Side-chain swaps in a nanobody against flavoredoxin

The target was flavoredoxin from Clostridia: MREMKFSDMSKEMLEQLQRGAFITVKDKDGNTNTMTIAWGSIGYMWNKPIFTAMVRYSRYTYDIIERSNEFTVSFPINNDLKNELSICGRKSGRDIDKFKDCNLNPLESKNVDAPIIKECDLYMECKVVYKQEMNEDGFLDNNVKDKCYPDGDYHVLYYGEILSVYMND

The starting nanobody, numbered sequentially along its chain, was: QVQLQESGGGLVQPGGSLRLSCAASGSTFGIKITGWYRQVPGKERELVATIFYNGKTYFADSARGRFTISRGNAKNTVYLQMNNLKPEDTAVYYCWSKGEYDYSEATWGQGTQVTVSS

The two are predicted to dock like this:
Amino acid sequence: MREMKFSDMSKEMLEQLQRGAFITVKDKDGNTNTMTIAWGSIGYMWNKPIFTAMVRYSRYTYDIIERSNEFTVSFPINNDLKNELSICGRKSGRDIDKFKDCNLNPLESKNVDAPIIKECDLYMECKVVYKQEMNEDGFLDNNVKDKCYPDGDYHVLYYGEILSVYMND
Amino acid sequence: QVQLQESGGGLVQPGGSLRLSCAASGSTFGIKITGWYRQVPGKERELVATIFYNGKTYFADSARGRFTISRGNAKNTVYLQMNNLKPEDTAVYYCWSKGEYDYSEATWGQGTQVTVSS
């Protein structure tokens, strides 16, 4: 796998993110989950490359990332995984084994306990350095709040230091 | 199928308390989010409180500090404890539940009337 800077493929990562990527988490008890994400940011904060992940309170991923403070993001840049992204964004890992049901193969990552997804081709490994629960008072555009959070199922923002970015192929 | 039955509504004086119950029956394994909306006649429904499968809770500003939401030991019943009730809390209170993701269809109860009269 080819190592790269966090900025080398940032356009491709952000474009693919809008179509979906897999956030994957694992805690010290071995509980593992993957989930489709389509929102996030790539930035530079605290003299660190940062990926900001967003996870709602209701998600099984939330339960795990709160204990692990680590995650990977696997991007299917060159692979068509539309069906797998749809299932992993619509079904709960509390109810099904998403790896098995989607034929997604977890591979050992380099720097964190959370695995990467073999069927993707661009990988980001992250360690959370800061988190922030969203406050409804922070929404200055009430249309965003009302459309995205009608049930009070707000995201937590996880600011993950990007430890490694690498590509298969 | 999930079915929801509310109970505990009624008439109460300002400053009083009520405890609403939402009992779920049927195929309850898929329930991950349970909450309460209320509706004043002629107005849109508004969220009051939400409880998530992991025990995390959310409260609208109108409810925060006065209301609590909890799940019973058997996990099939969710309670809304309403304290220090005000006339503006008068509404029909609806229990609702859904799965973990936005695409899950919500199931609604029939509603229970809460009236806070001066």

Every structure and outcome here reflects how a predictive model saw the interface, and none was measured in a laboratory.

Round 1 combined T50L and Y58R in CDR2 with E100I in CDR3, and computed binding went down sharply. The variant could not be placed reliably on the target. Originally, T50 had hydrogen-bonded to the backbone of target D151, Y58 had bonded to target E136, and E100 had formed a salt bridge with target R94. Losing such polar links probably hurt, though no single swap could be blamed. The starting design remained the incumbent.

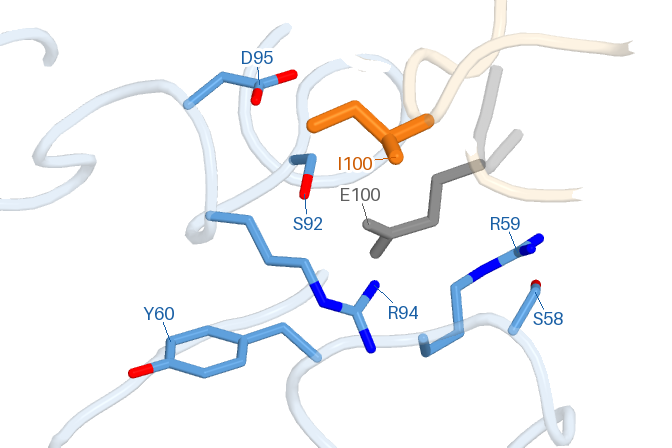
E100I is overlaid on the earlier pose, with the old side chain gray, the new one orange, and target S58, R59, Y60, S92, R94 and D95 blue. These views use one predicted model apiece and draw its polar contacts as dashes; the text goes by what most predictions agree on, which may be fewer bonds.

In round 2, the CDR3 swap K98R was predicted to be beneficial. Lysine had formed a salt bridge with target D151, whereas arginine reached both D151 and D153. Its broad guanidinium group probably suited these neighboring carboxylates better than a single amine did. This variant became the incumbent.

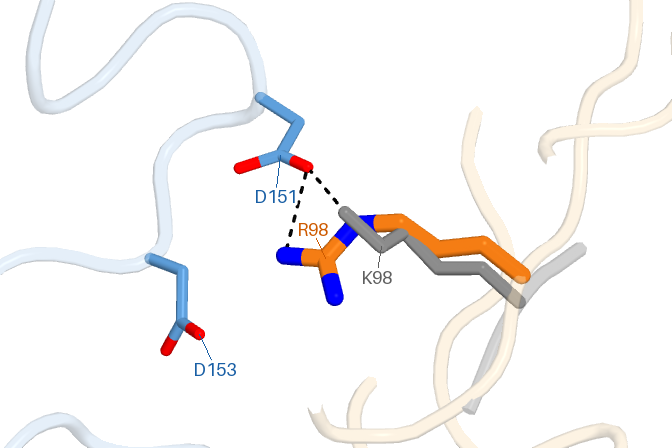
K98R is shown with target D151 and D153.

Round 3 paired Y101F with E105P in CDR3. The predicted effect was positive, and both were kept. Like tyrosine, phenylalanine lay against target R59, G89, R90 and K91, but it exchanged contact with S92 for M35, a plausible partner for a nonpolar ring. Binder position 105 had no lasting target contact before or after. Proline may have stiffened the loop, but the two contributions could not be separated.

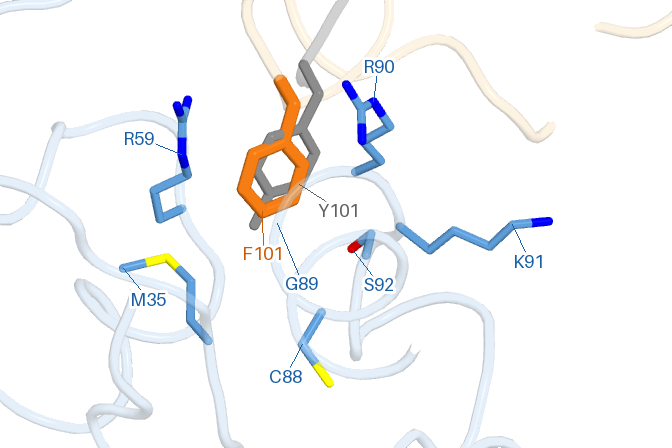
Y101F is shown with target M35, R59 and C88 through S92.

Round 4 introduced Y53L in CDR2 with Y103D and A106R in CDR3, and computed binding went up. Leucine preserved the contact with target R94. Where Y103 had simply rested against target R90, aspartate formed a salt bridge, and R106 paired with target D151 from a previously idle position. Matching charges seemed the likeliest reason for the gain, although no swap was tested alone. All three joined the incumbent.

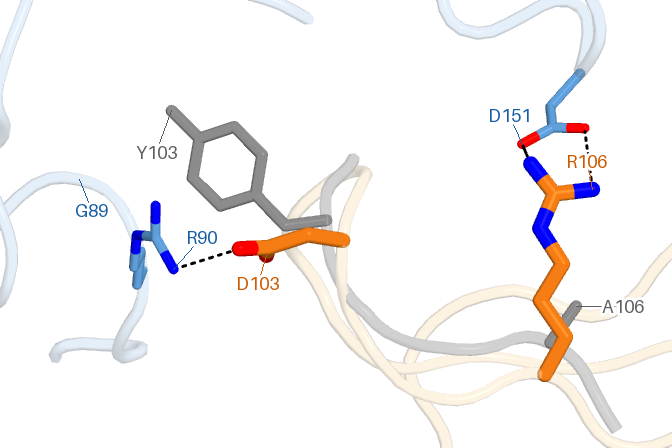
Y103D and A106R appear with target G89, R90 and D151.

Round 5 tried F101Y and R106A, with a negative predicted effect. The ring at binder position 101 again touched target S92 in place of M35, and alanine gave up the salt bridge to target D151. Binder D102 also lost its pairing with target R59. This supported retaining F101 and R106 without showing which mattered more, and the incumbent stood.

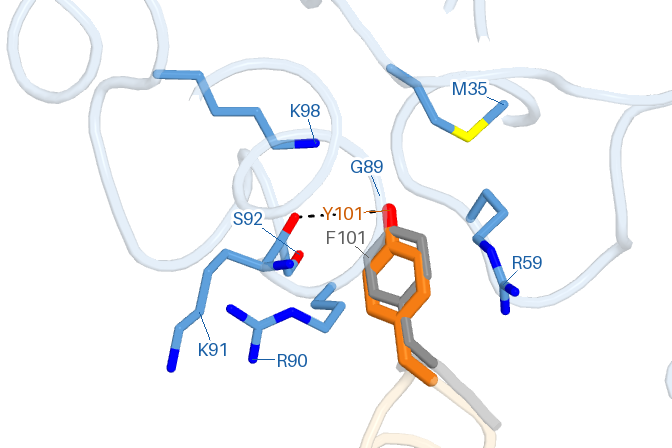
F101Y appears with target M35, R59, G89 through S92, and K98.

Round 6 made the single CDR1 swap I33V, which was predicted to be beneficial. Isoleucine had sat against target S58, while the shorter valine only grazed it. The contacts did not explain the improvement. V33 was carried forward in the new incumbent.

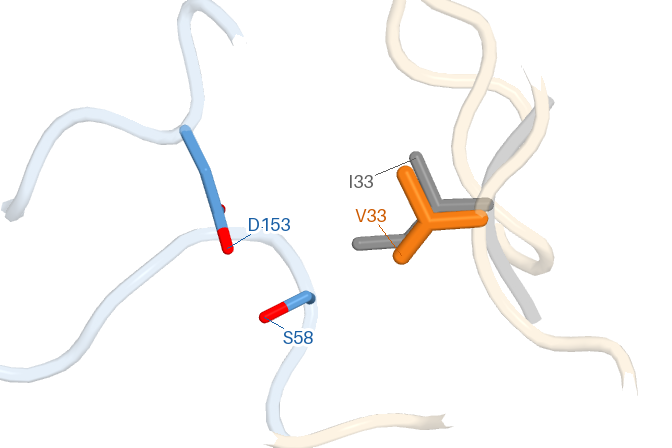
I33V is drawn with target S58 and D153.

With K32R in CDR1 and F101Y and D102G in CDR3, computed binding went down in round 7. R32 kept the salt bridge to target D95 but brought its positive charge near target R94. Tyrosine again lacked the contact with target M35, and glycine removed the salt bridges to target R56 and R59. Any of these could have contributed, and none of the swaps was kept.

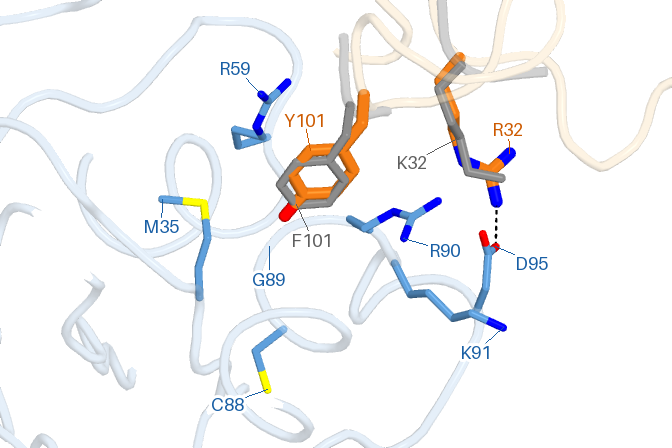
F101Y and K32R are shown with target M35, R59, C88 through K91, and D95.

Round 8 combined T50S and F52M in CDR2 with R106D in CDR3, and the set was predicted to be strongly deleterious. No dependable arrangement of the complex emerged. In the incumbent, which was retained, F52 lay against target Y57, S58 and D153, while T50 and R106 both engaged target D151. Aspartate at 106 might have repelled that acidic residue, and losing the aromatic ring could have added to the cost.

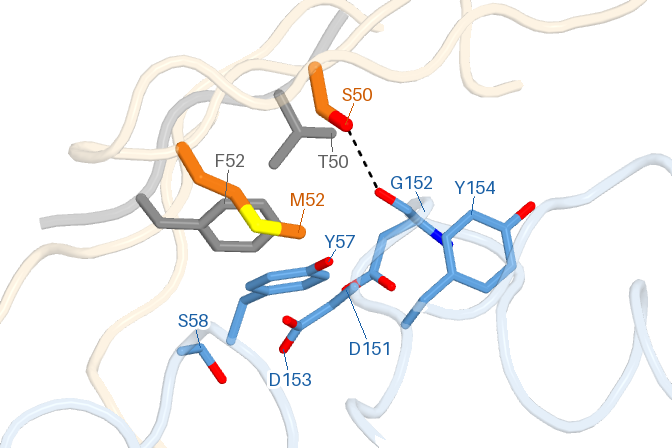
F52M and T50S are drawn with target Y57, S58 and D151 through Y154.

Round 9 tested E100Y alone, and the predicted effect was strongly negative. The CDR3 glutamate had hydrogen-bonded to target S92 and the backbone of Y60 while pairing with R94. Tyrosine lost those bonds, lying instead along target S92, R94 and D95 and hydrogen-bonding to D95. Binder K32 also lost its salt bridge to that aspartate. A bulky neutral ring apparently could not replace the carboxylate, so E100 stayed.

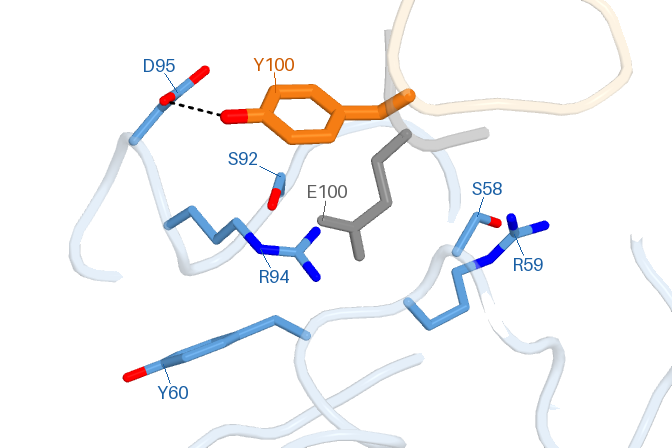
E100Y appears with target S58, R59, Y60, S92, R94 and D95.

The CDR2 swap K56R, in round 10, was predicted to be neutral. Both side chains leaned on target Y57 and formed a salt bridge with target E133. Unlike at binder position 98, arginine found no additional partner, which may explain why it offered no advantage. The incumbent kept its lysine.

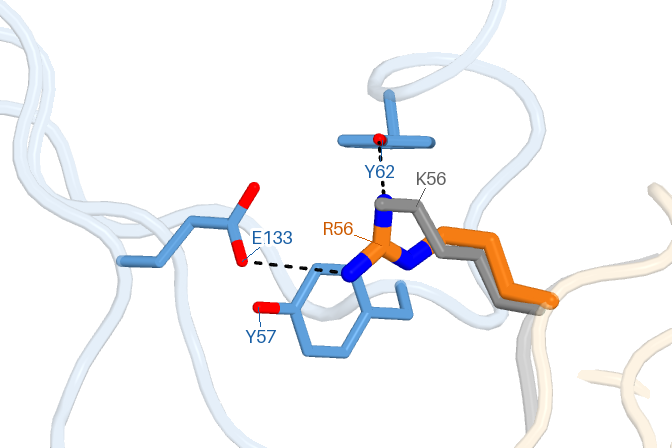
K56R is shown with target Y57, Y62 and E133.

Round 11 changed a phenylalanine in each CDR through F29V, F52I and F101L, and computed binding went down steeply. V29 no longer reached target D95. I52 kept the same neighbors, while L101 lost target M35 and K91. The smaller aliphatic groups probably covered these surfaces less well than flat rings, though their separate costs were unknown. The incumbent was unchanged.

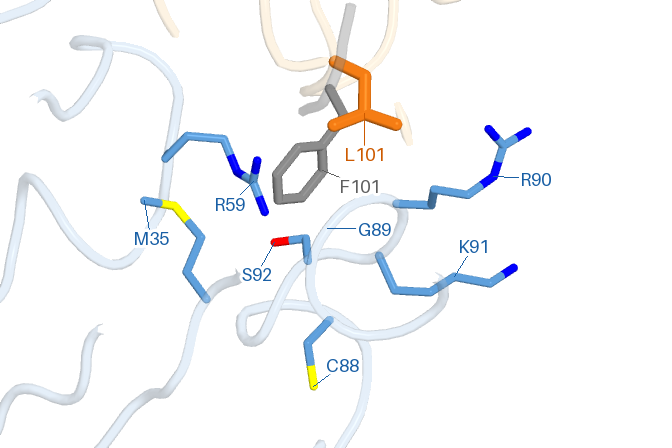
F101L is drawn with target M35, R59 and C88 through S92.

Round 12 brought together F52D and Y58F in CDR2 and E100K in CDR3, with a strongly negative predicted effect. The variant's placement was too uncertain to read contacts from. Judging from the incumbent, D52 would have put a negative charge near target D153, and K100 a positive one near target R59 and R94. F58 also lacked the hydroxyl that had bonded to target E136. All three were dropped.

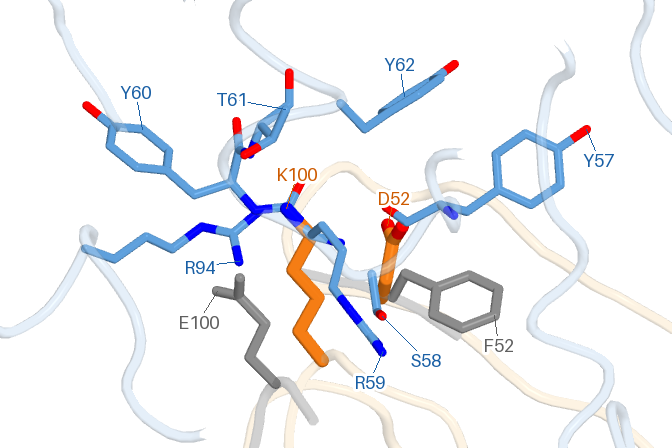
E100K and F52D are overlaid on the earlier pose, with target Y57 through Y62 and R94.

In round 13, the CDR2 swap L53V left computed binding about level. Valine touched target R94, as leucine and tyrosine had, suggesting that this contact tolerated different sizes. Binder Y58 and R64 lost some contact with target E136 at no evident net cost. L53 remained in the incumbent.

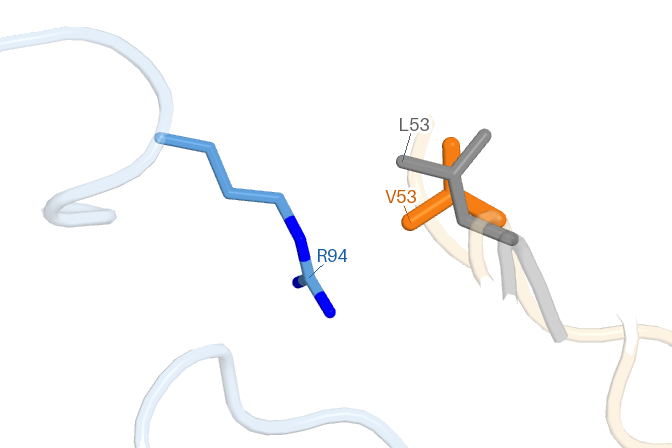
L53V appears with target R94.

Round 14 tested E100S in CDR3, which was predicted to be strongly deleterious. Serine retained only a main-chain hydrogen bond to target R59, losing the links to target S58, Y60, S92 and R94. Since both a small and a large neutral replacement had fared badly, the site probably needed glutamate's combination of charge and reach. The incumbent stood.

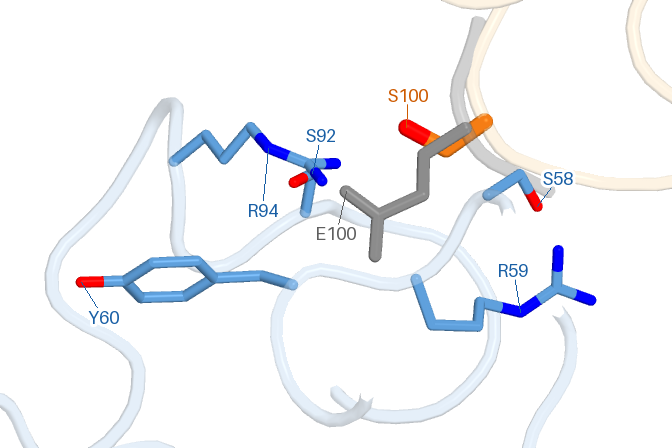
E100S is shown with target S58, R59, Y60, S92 and R94.

Round 15 combined T50L and F52I in CDR2 with W96Y in CDR3, and computed binding went down by a wide margin. L50 touched target G152 but lost threonine's hydrogen bond to the D151 backbone, and I52 lost target D153. Y96 stayed against target D151 and added a hydrogen bond to it, which apparently did not offset the other changes. None was adopted.

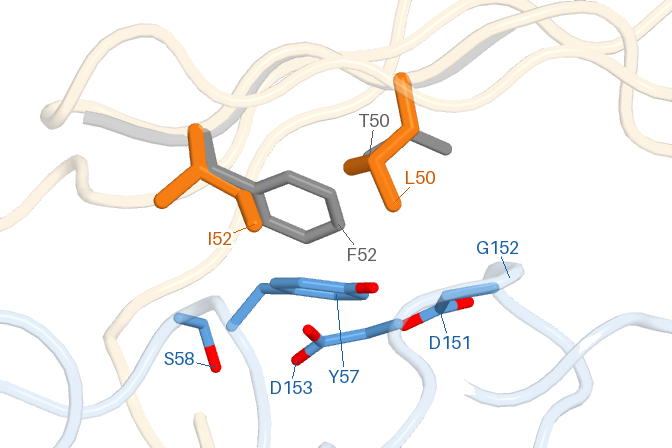
F52I and T50L appear with target Y57, S58, D151, G152 and D153.

For L53R in CDR2 with D102Y and D103L in CDR3, tried in round 16, the predicted effect was negative. R53 still touched target R94 but set like charges side by side. Y102 merely rested on target R56, where aspartate had paired with R56 and R59, and L103 lost hold of target R90. Poorer charge matching with this basic surface was the likely cause, and the incumbent was kept.

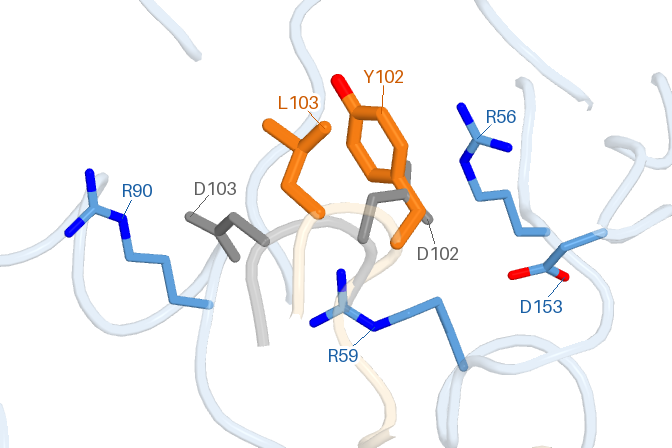
D102Y and D103L are drawn with target R56, R59, R90 and D153.

Round 17 made the CDR3 swap R98N, and computed binding went down sharply. The short, neutral asparagine made no persistent target contact, forfeiting the salt bridges to D151 and D153. Binder E100 also lost main-chain hydrogen bonds to target S58 and R59. Together with the lysine comparison, this suggested that position 98 needed a long, positive side chain, even with target R59 nearby. R98 stayed.

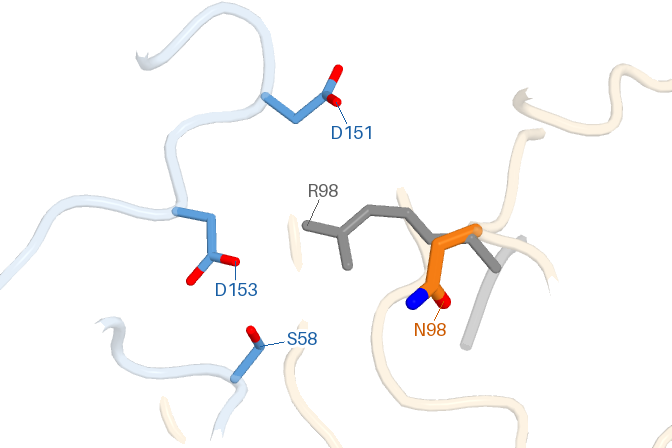
R98N is shown with target S58, D151 and D153.

The best design overall was the incumbent from round 6, carrying I33V, Y53L, K98R, Y101F, Y103D, E105P and A106R. Its predicted binding was far better than that of the starting nanobody, and its interface was modelled with confidence.

Its sequence was: QVQLQESGGGLVQPGGSLRLSCAASGSTFGIKVTGWYRQVPGKERELVATIFLNGKTYFADSARGRFTISRGNAKNTVYLQMNNLKPEDTAVYYCWSRGEFDDSPRTWGQGTQVTVSS

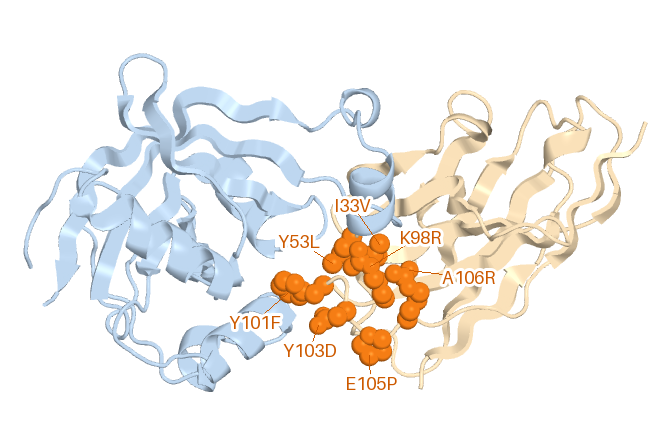
The final complex is shown with the target pale blue, the binder pale orange, and side chains that differ from the start as orange spheres.

The predictions favored a binder whose CDR3 matched two oppositely charged patches on the target. Single swaps gave the clearest evidence, supporting arginine at 98 to span target D151 and D153, and glutamate at 100 to engage target Y60, S92 and R94. Combined swaps pointed, less firmly, to aspartates at 102 and 103 facing target R56, R59 and R90, and to arginine at 106 facing target D151.

Around those charges, the predictions favored valine at binder position 33 and, on evidence from combined swaps only, phenylalanines at 52 and 101 and a hydrogen-bonding threonine at 50. Position 53 accepted leucine or valine, and 56 accepted lysine or arginine. They argued against removing the charge at 98 or 100 and, more tentatively, against shrinking the aromatic side chains, stripping the aspartates from CDR3, or exchanging a salt bridge for a pair of like charges.